# Designing a minibinder against FliW

This site on the flagellar assembly factor FliW, from Myxococcota, poses a problem of mixed chemistry. Aromatic and aliphatic side chains on its strands lie among polar groups, acids and proline-rich loops. A binder has to cover the greasy parts without stranding polar groups that would otherwise hydrogen-bond to water.

Target sequence: MTMPLGIPGFVQAQEFFLLDHRPGSMFRWLQCVNLPELAFVVVDPLTAIPDYPVDLVRRSVNFLDLDPDEDMIVLAICTVPPAPEPPTLNLLAPIGIGLTSRRGAQVVLHETGFGPREEFLPPRP

Starting binder, a helical protein of 84 residues: MTIFEFFALHAKDPAEGFLEFFKQLTPEQREVIIKGVIADAKKAKGAEAKKLKEFAKAILEYLKKNSPELYEKYKSELEAVVAR

Predicted starting complex, target first:
Amino acid sequence: MTMPLGIPGFVQAQEFFLLDHRPGSMFRWLQCVNLPELAFVVVDPLTAIPDYPVDLVRRSVNFLDLDPDEDMIVLAICTVPPAPEPPTLNLLAPIGIGLTSRRGAQVVLHETGFGPREEFLPPRP
Amino acid sequence: MTIFEFFALHAKDPAEGFLEFFKQLTPEQREVIIKGVIADAKKAKGAEAKKLKEFAKAILEYLKKNSPELYEKYKSELEAVVAR
């Protein structure tokens, strides 16, 4: 998949694999292809917030020129500190990815009340 | 957080957990992960370096049996990681 604008702070990181941790795990990685030392743990924010505003994410990535009928996935970058600290999700700045075009971007959702380090209690990794 | 940091911090057996993950990957994806181990090992110190050696060793043993092309391509660099 391609992120034409990179990720904030990493404008060169434009090509990624989305890798599963293991079957049944909510955790995945956005693994950079051309910077192999760069990866982000990601989670579907609907896992933590069933009403997460995925339609707003879709409108916020309209500049990617996704096909109107294209399905999109939404991912939130997850920080998983050493126990006992809980993991956190960046619900302020999700990533939207078109499944057919394989183009994505990280966008900021202003005025939603979500923060960049929202705690959640996942099943163990 | 890198895949290696995740397994080092959260898996009960980091090398085993990492290898199970690694086995799921396509050959192209495995190659990127191998490059990541090598790149991180150049910078790593202390406990992180020790875990990267364990991951490199697990990768070497798996590739020798299961992926001769990747083994021959990366064995020298992975062996250097193990030997540090």

All structures and binding effects here are computed rather than measured, so they may be mistaken.

At the start, the binder's helix 1 and Phe21 in helix 2 gather around target His21 and Trp29, while helix 3 runs past target Phe17, Gln31 and Pro36. Each round makes substitutions in the incumbent, the best binder so far.

## Round 1: His10→Tyr and Ala39→Leu

Predicted affinity is essentially unchanged, so the starting design stays. In helix 1, His10 lies against target Val80 and hydrogen-bonds to its backbone. Tyrosine keeps the packing but bonds to the backbone of target Pro81 instead, plausibly an even trade. In helix 3, Ala39 only grazes target Glu37, whereas leucine packs against it and target Pro36, with no net benefit for the pair.

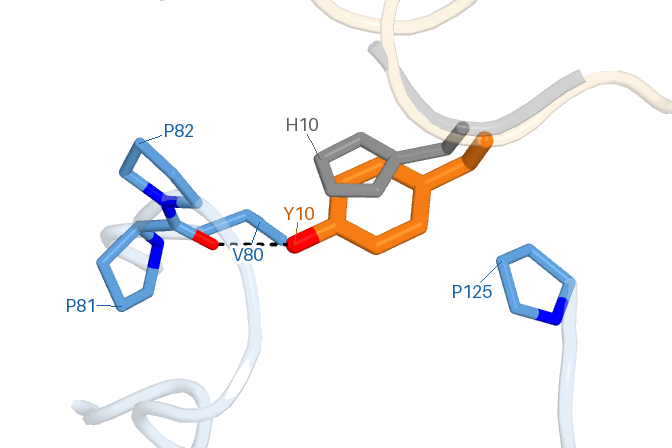
His10→Tyr near target Val80, Pro81 and Pro82, with the old side chain gray, the new one orange and target residues blue. In every panel, a dashed line is a polar contact in that particular model; the description keeps to bonds found in a majority of the models.

## Round 2: Gln29→Glu and Arg84→Gln

This pair comes out ahead in the prediction and becomes the incumbent. Glu29 in helix 3 rests on target Phe17 and Leu19 just as glutamine does, and neither residue at the binder's C-terminus makes lasting target contact. Both substitutions make the binder more negative, but the contacts don't explain the gain.

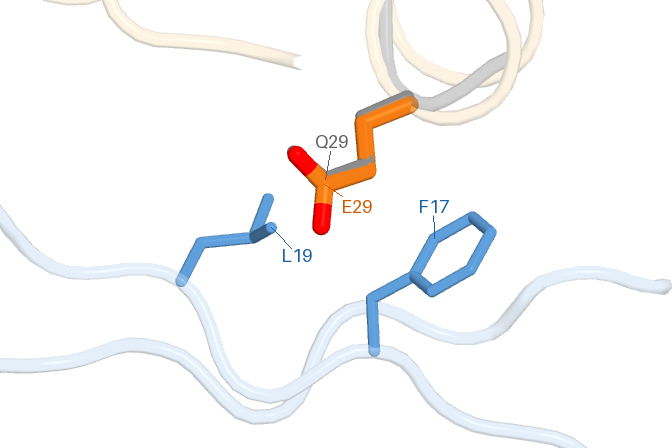
Gln29→Glu beside target Phe17 and Leu19.

## Round 3: Glu28→Met and Val32→Asn

Predicted affinity falls sharply. Both positions are in helix 3, and Met28 keeps glutamate's contact with target Phe17. Val32 sits against target Phe17, Gln31, Val33 and Pro36. Asparagine retains the Phe17 contact but trades the remaining packing for hydrogen bonds to target Gln31 and the backbone of Cys32 and Val33. Those bonds may not repay the cost of taking an amide out of water, though Met28 could also be responsible.

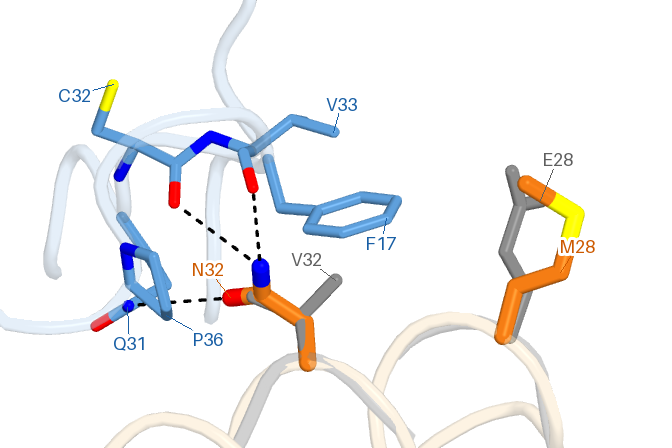
Val32→Asn and Glu28→Met with target Phe17, Gln31, Cys32, Val33 and Pro36.

## Round 4: Met1→Tyr and Ile33→Leu

The variant comes out behind in the prediction. In the starting model, the N-terminal Met1 packs against target Val41 and Val80 and forms a backbone hydrogen bond with target Ala39. Tyrosine merely brushes that alanine. Leu33 in helix 3 keeps isoleucine's contact with target Gln31, so the visible loss is at the terminus, although the altered branching could matter too.

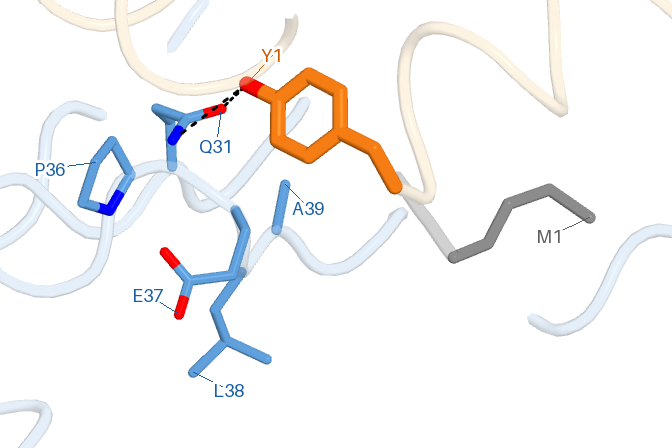
Met1→Tyr near target Glu37, Leu38 and Ala39, with the old binder laid onto the new pose.

## Round 5: Thr2→Ser and Gln24→Gly

The prediction puts this pair about level with the incumbent, which stays. Threonine and serine in the N-terminal loop both make only glancing contacts, including with target Trp29 and Ala39. Glycine removes the hydrogen bond from Gln24 in helix 2 to the backbone of target His21. That bond seems dispensable, unless the serine compensates.

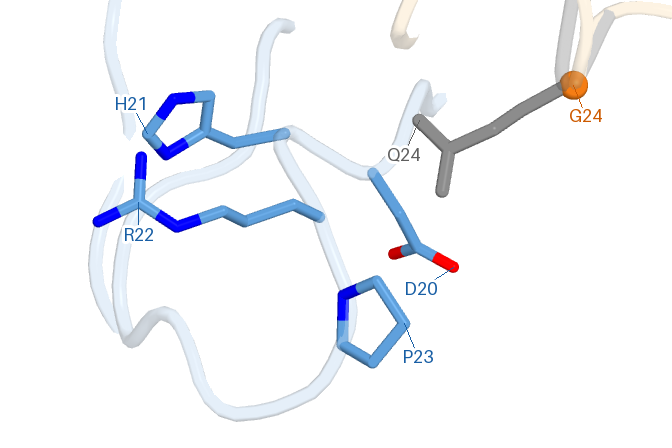
Gln24→Gly beside target Asp20, His21, Arg22 and Pro23.

## Round 6: Glu28→Asp and Val32→Leu

Here predicted affinity falls a long way. The shorter Asp28 hardly reaches target Phe17, while Leu32 keeps all of valine's partners. Elsewhere, binder Leu25 loses target Leu19, and binder Lys43 gains a salt bridge to target Glu37. Helix 3 may be sitting differently, and the salt bridge is not enough to rescue it.

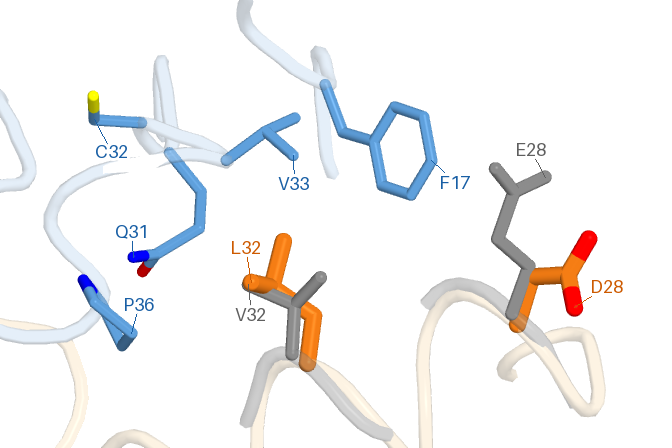
Val32→Leu and Glu28→Asp with target Phe17, Gln31, Val33 and Pro36.

## Round 7: Ile3→Leu and Phe21→Met

This design comes out far behind in the prediction, with no reliable bound structure. In the incumbent, Ile3 in helix 1 and Phe21 both press on target Trp29, and Phe21 also covers target Leu19, Asp20 and His21. Flexible methionine may be a poor replacement for a flat ring, but both sides of the tryptophan contact change together, so the cause is unresolved.

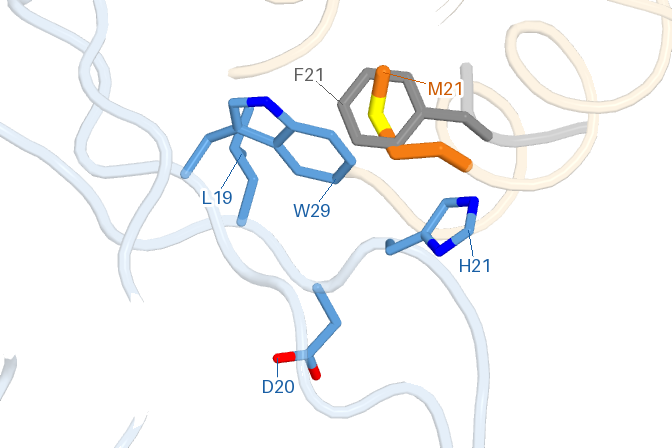
Phe21→Met at target Leu19, Asp20, His21 and Trp29.

## Round 8: Phe6→Ile and Val81→Ile

Predicted affinity falls steeply, and the binder's placement becomes uncertain. Phe6 in helix 1 nestles among target His21, Phe27 and Trp29, an aromatic cluster that isoleucine probably fills less well. Val81 in helix 5 has no persistent target contact, making position 6 the likelier cause, though an effect on the fold is possible.

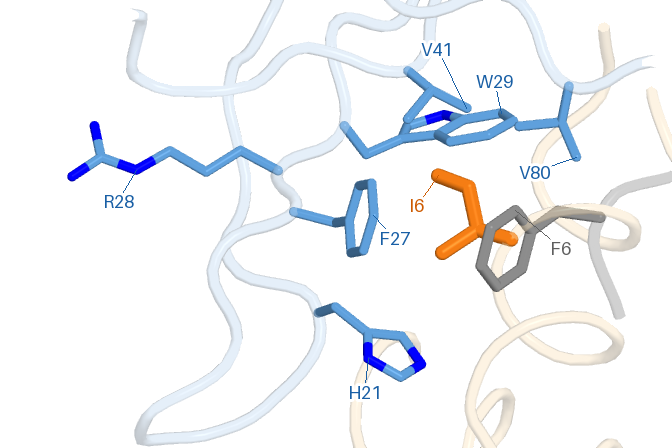
Phe6→Ile among target His21, Phe27, Trp29 and Val80.

## Round 9: Thr2→Ser and Val37→Leu

Predicted affinity rises, and both substitutions are carried forward. Ser2 only skims target Trp29, and position 37 in helix 3 makes no steady target contact as either valine or leucine. Leucine generally favors helices more than valine does, so it may steady the binder. That is an inference, since the contacts show no reason for the gain and serine's share is unknown.

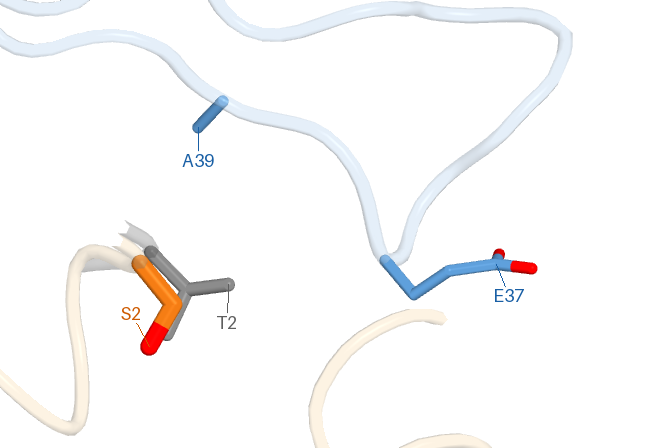
Thr2→Ser near target Glu37 and Ala39.

## Round 10: Glu28→Phe and Lys35→Glu

The pair comes out well behind the new incumbent in the prediction. Glu28 now only grazes target Phe17, whereas phenylalanine packs against both it and target Val33. Further along helix 3, Glu35 keeps lysine's contact with target Pro36. Reversing that charge near target Glu37 could be unfavorable, but the packing alone doesn't account for the loss.

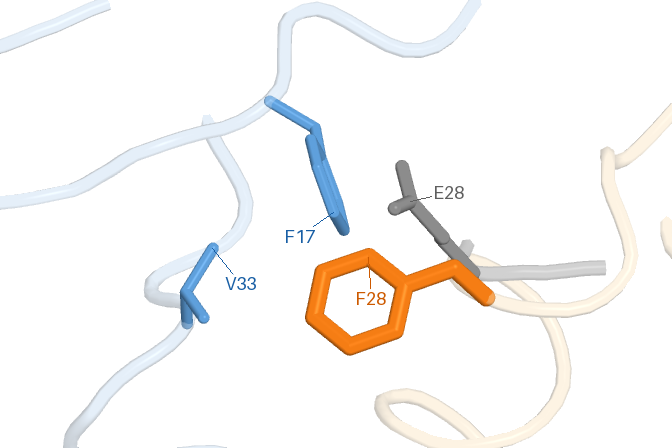
Glu28→Phe beside target Phe17 and Val33.

## Round 11: Glu28→Phe and Gly36→Met

Predicted affinity falls heavily, and no trustworthy pose emerges. Gly36 in helix 3 lies just within reach of target Pro36 and Glu37, where methionine may lack room. However, Phe28 also appears in the previous round's large loss, so crowding at position 36 is only one candidate.

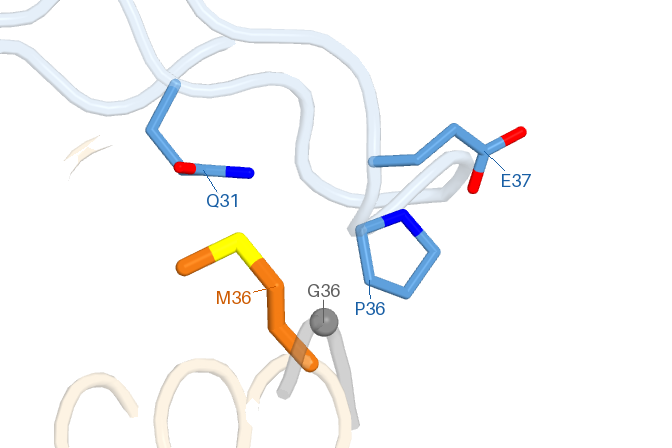
Gly36→Met facing target Gln31, Pro36 and Glu37.

## Round 12: Leu9→Met and Phe21→Asn

The result comes out behind in the prediction, and the binder shifts. Asn21 keeps target Leu19 and Asp20 and bonds to the latter's backbone, but loses the ring's contacts with target His21 and Trp29. In helix 1, position 9 moves from target Pro82 to His21, Phe27 and Val80. Binder Phe6 finds new partners, while binder Phe7 loses target Trp29 and binder His10 loses target Val80. This suggests that Phe21 helps set the binder's orientation, although Met9 may contribute to the movement.

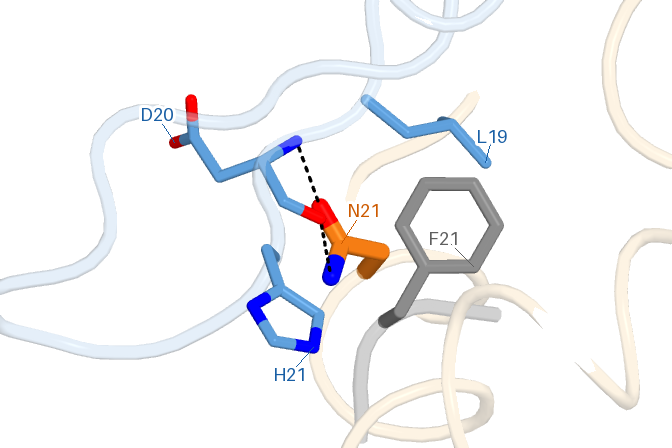
Phe21→Asn near target Leu19, Asp20 and His21, with the old binder laid onto the new pose.

## Round 13: Phe6→Trp and Gly36→Met

A large fall in predicted affinity follows, with no dependable pose. Tryptophan keeps position 6 aromatic but may be too big for the space among target His21, Phe27 and Trp29. Met36 is also present in round 11's loss, so either enlargement could be the problem.

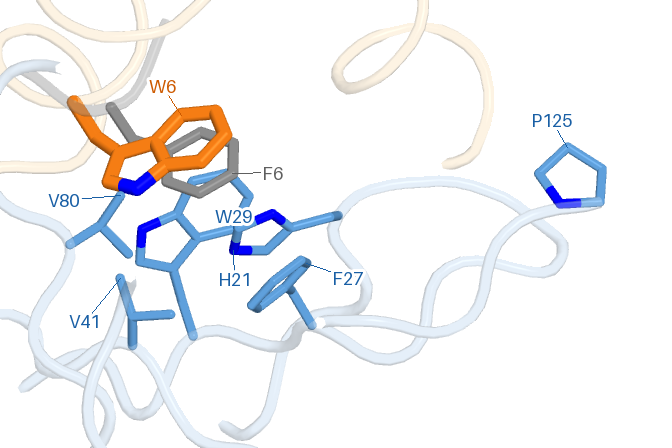
Phe6→Trp among target His21, Phe27, Trp29 and Val80.

## Round 14: Ile33→Met and Asp40→Asn

Predicted affinity falls despite added contacts. Met33 still lies against target Gln31. Near the end of helix 3, Asp40 scarcely meets target Glu37, whereas neutral asparagine packs against it and bonds to its backbone. Binder Ile3 also gains target Ala39. With round 4, this hints that isoleucine's shape matters at position 33, though neither round isolates it.

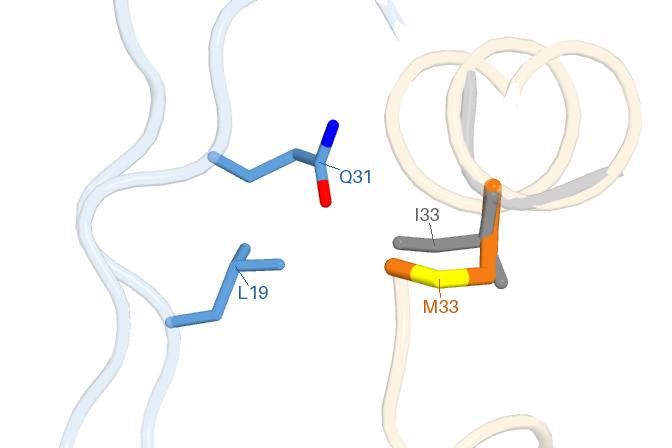
Ile33→Met near target Leu19 and Gln31.

## Round 15: Gln24→Arg and Glu29→Gln

Predicted affinity holds roughly steady, and the incumbent remains. Arg24 preserves the bond to the backbone of target His21 and adds packing against target Arg22 and Pro23. Gln29 keeps target Phe17 and Leu19. Binder Glu28 settles onto target Phe17, while binder Met1 loses target Val80. Undoing the position 29 substitution from round 2 thus has no evident cost, unless arginine offsets it.

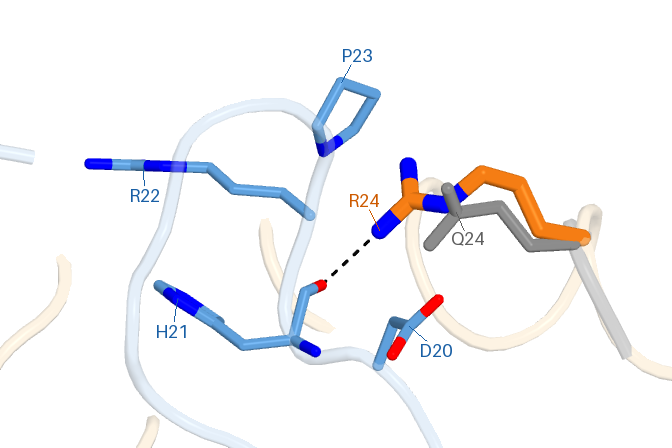
Gln24→Arg alongside target His21, Arg22 and Pro23.

## Round 16: Val32→Phe and Asp40→Glu

In the prediction, this variant comes out far behind. Phe32 keeps target Phe17, Gln31 and Val33 but loses Pro36, and the longer Glu40 brings its negative charge close to target Glu37. The binder's Ser2 and Ile3 gain contacts, but its Met1 loses target Val41 and Val80, and its Phe6 loses target Phe27. Both excess bulk and charge repulsion are plausible causes.

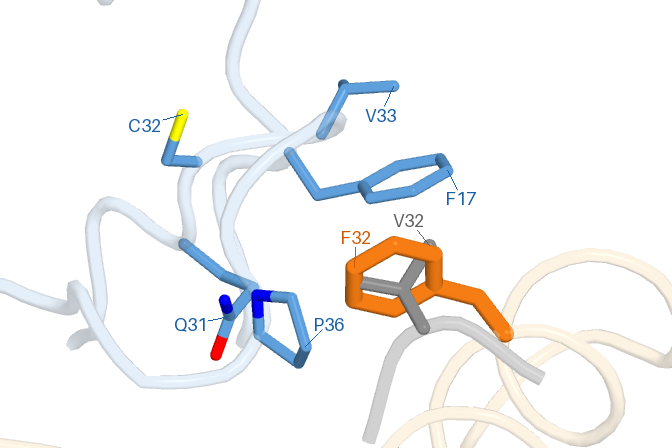
Val32→Phe against target Phe17, Gln31, Val33 and Pro36.

## Round 17: Met1→Gly and Val32→Ile

Predicted affinity barely moves, so neither substitution is kept. Ile32, β-branched like valine, retains the same target partners. Gly1 gives up target Val41 and Val80 and only brushes target Glu37, while binder Ile3 picks up target Ala39. Methionine's packing therefore looks dispensable in this combination, and its loss alone may not explain round 4.

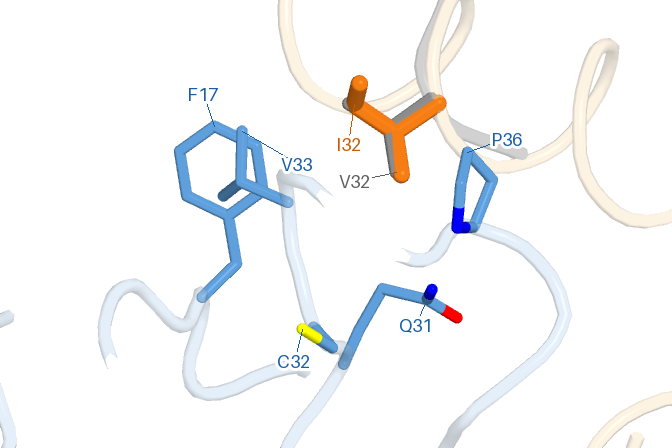
Val32→Ile against target Phe17, Gln31, Val33 and Pro36.

## What this target wants

The best design is the incumbent from round 9, carrying Thr2→Ser, Gln29→Glu, Val37→Leu and Arg84→Gln. It comes out far ahead of the start in the prediction, with a confidently modelled interface.

Final sequence: MSIFEFFALHAKDPAEGFLEFFKQLTPEEREVIIKGLIADAKKAKGAEAKKLKEFAKAILEYLKKNSPELYEKYKSELEAVVAQ

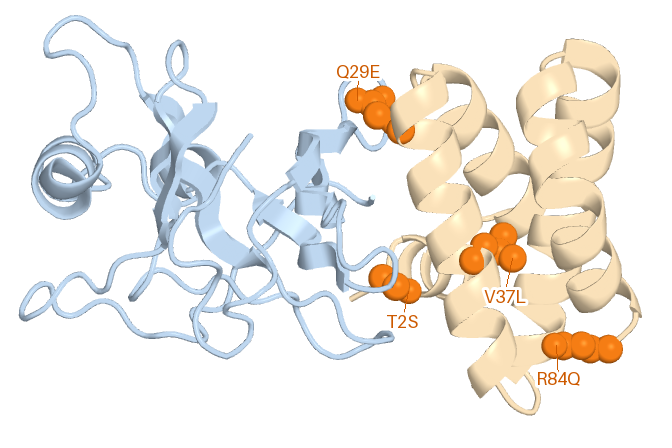
The final complex, with the target pale blue, the binder pale orange and side chains that differ from the start as orange spheres.

The predictions favor keeping the original interface, with the gains coming from substitutions that add no clear contacts. Because every round pairs its changes, preferences at single positions remain inferences.

Around target His21 and Trp29, they favor phenylalanine at binder positions 6 and 21, supported by Ile3 and the untested Phe7. Against target Phe17, Gln31, Val33 and Pro36, position 32 appears to need a compact, β-branched hydrophobe, either valine or isoleucine. Nearby, the predictions favor retaining binder Glu28, Ile33, Lys35, Asp40 and the tiny Gly36. Binder positions 10, 24 and 29 look more forgiving.

The changes to avoid, on these predictions, are replacing the central phenylalanines, putting a polar, bulky or differently branched residue at position 32, and extending acids toward target Glu37. Extra hydrogen bonds or packing do not by themselves raise predicted affinity here.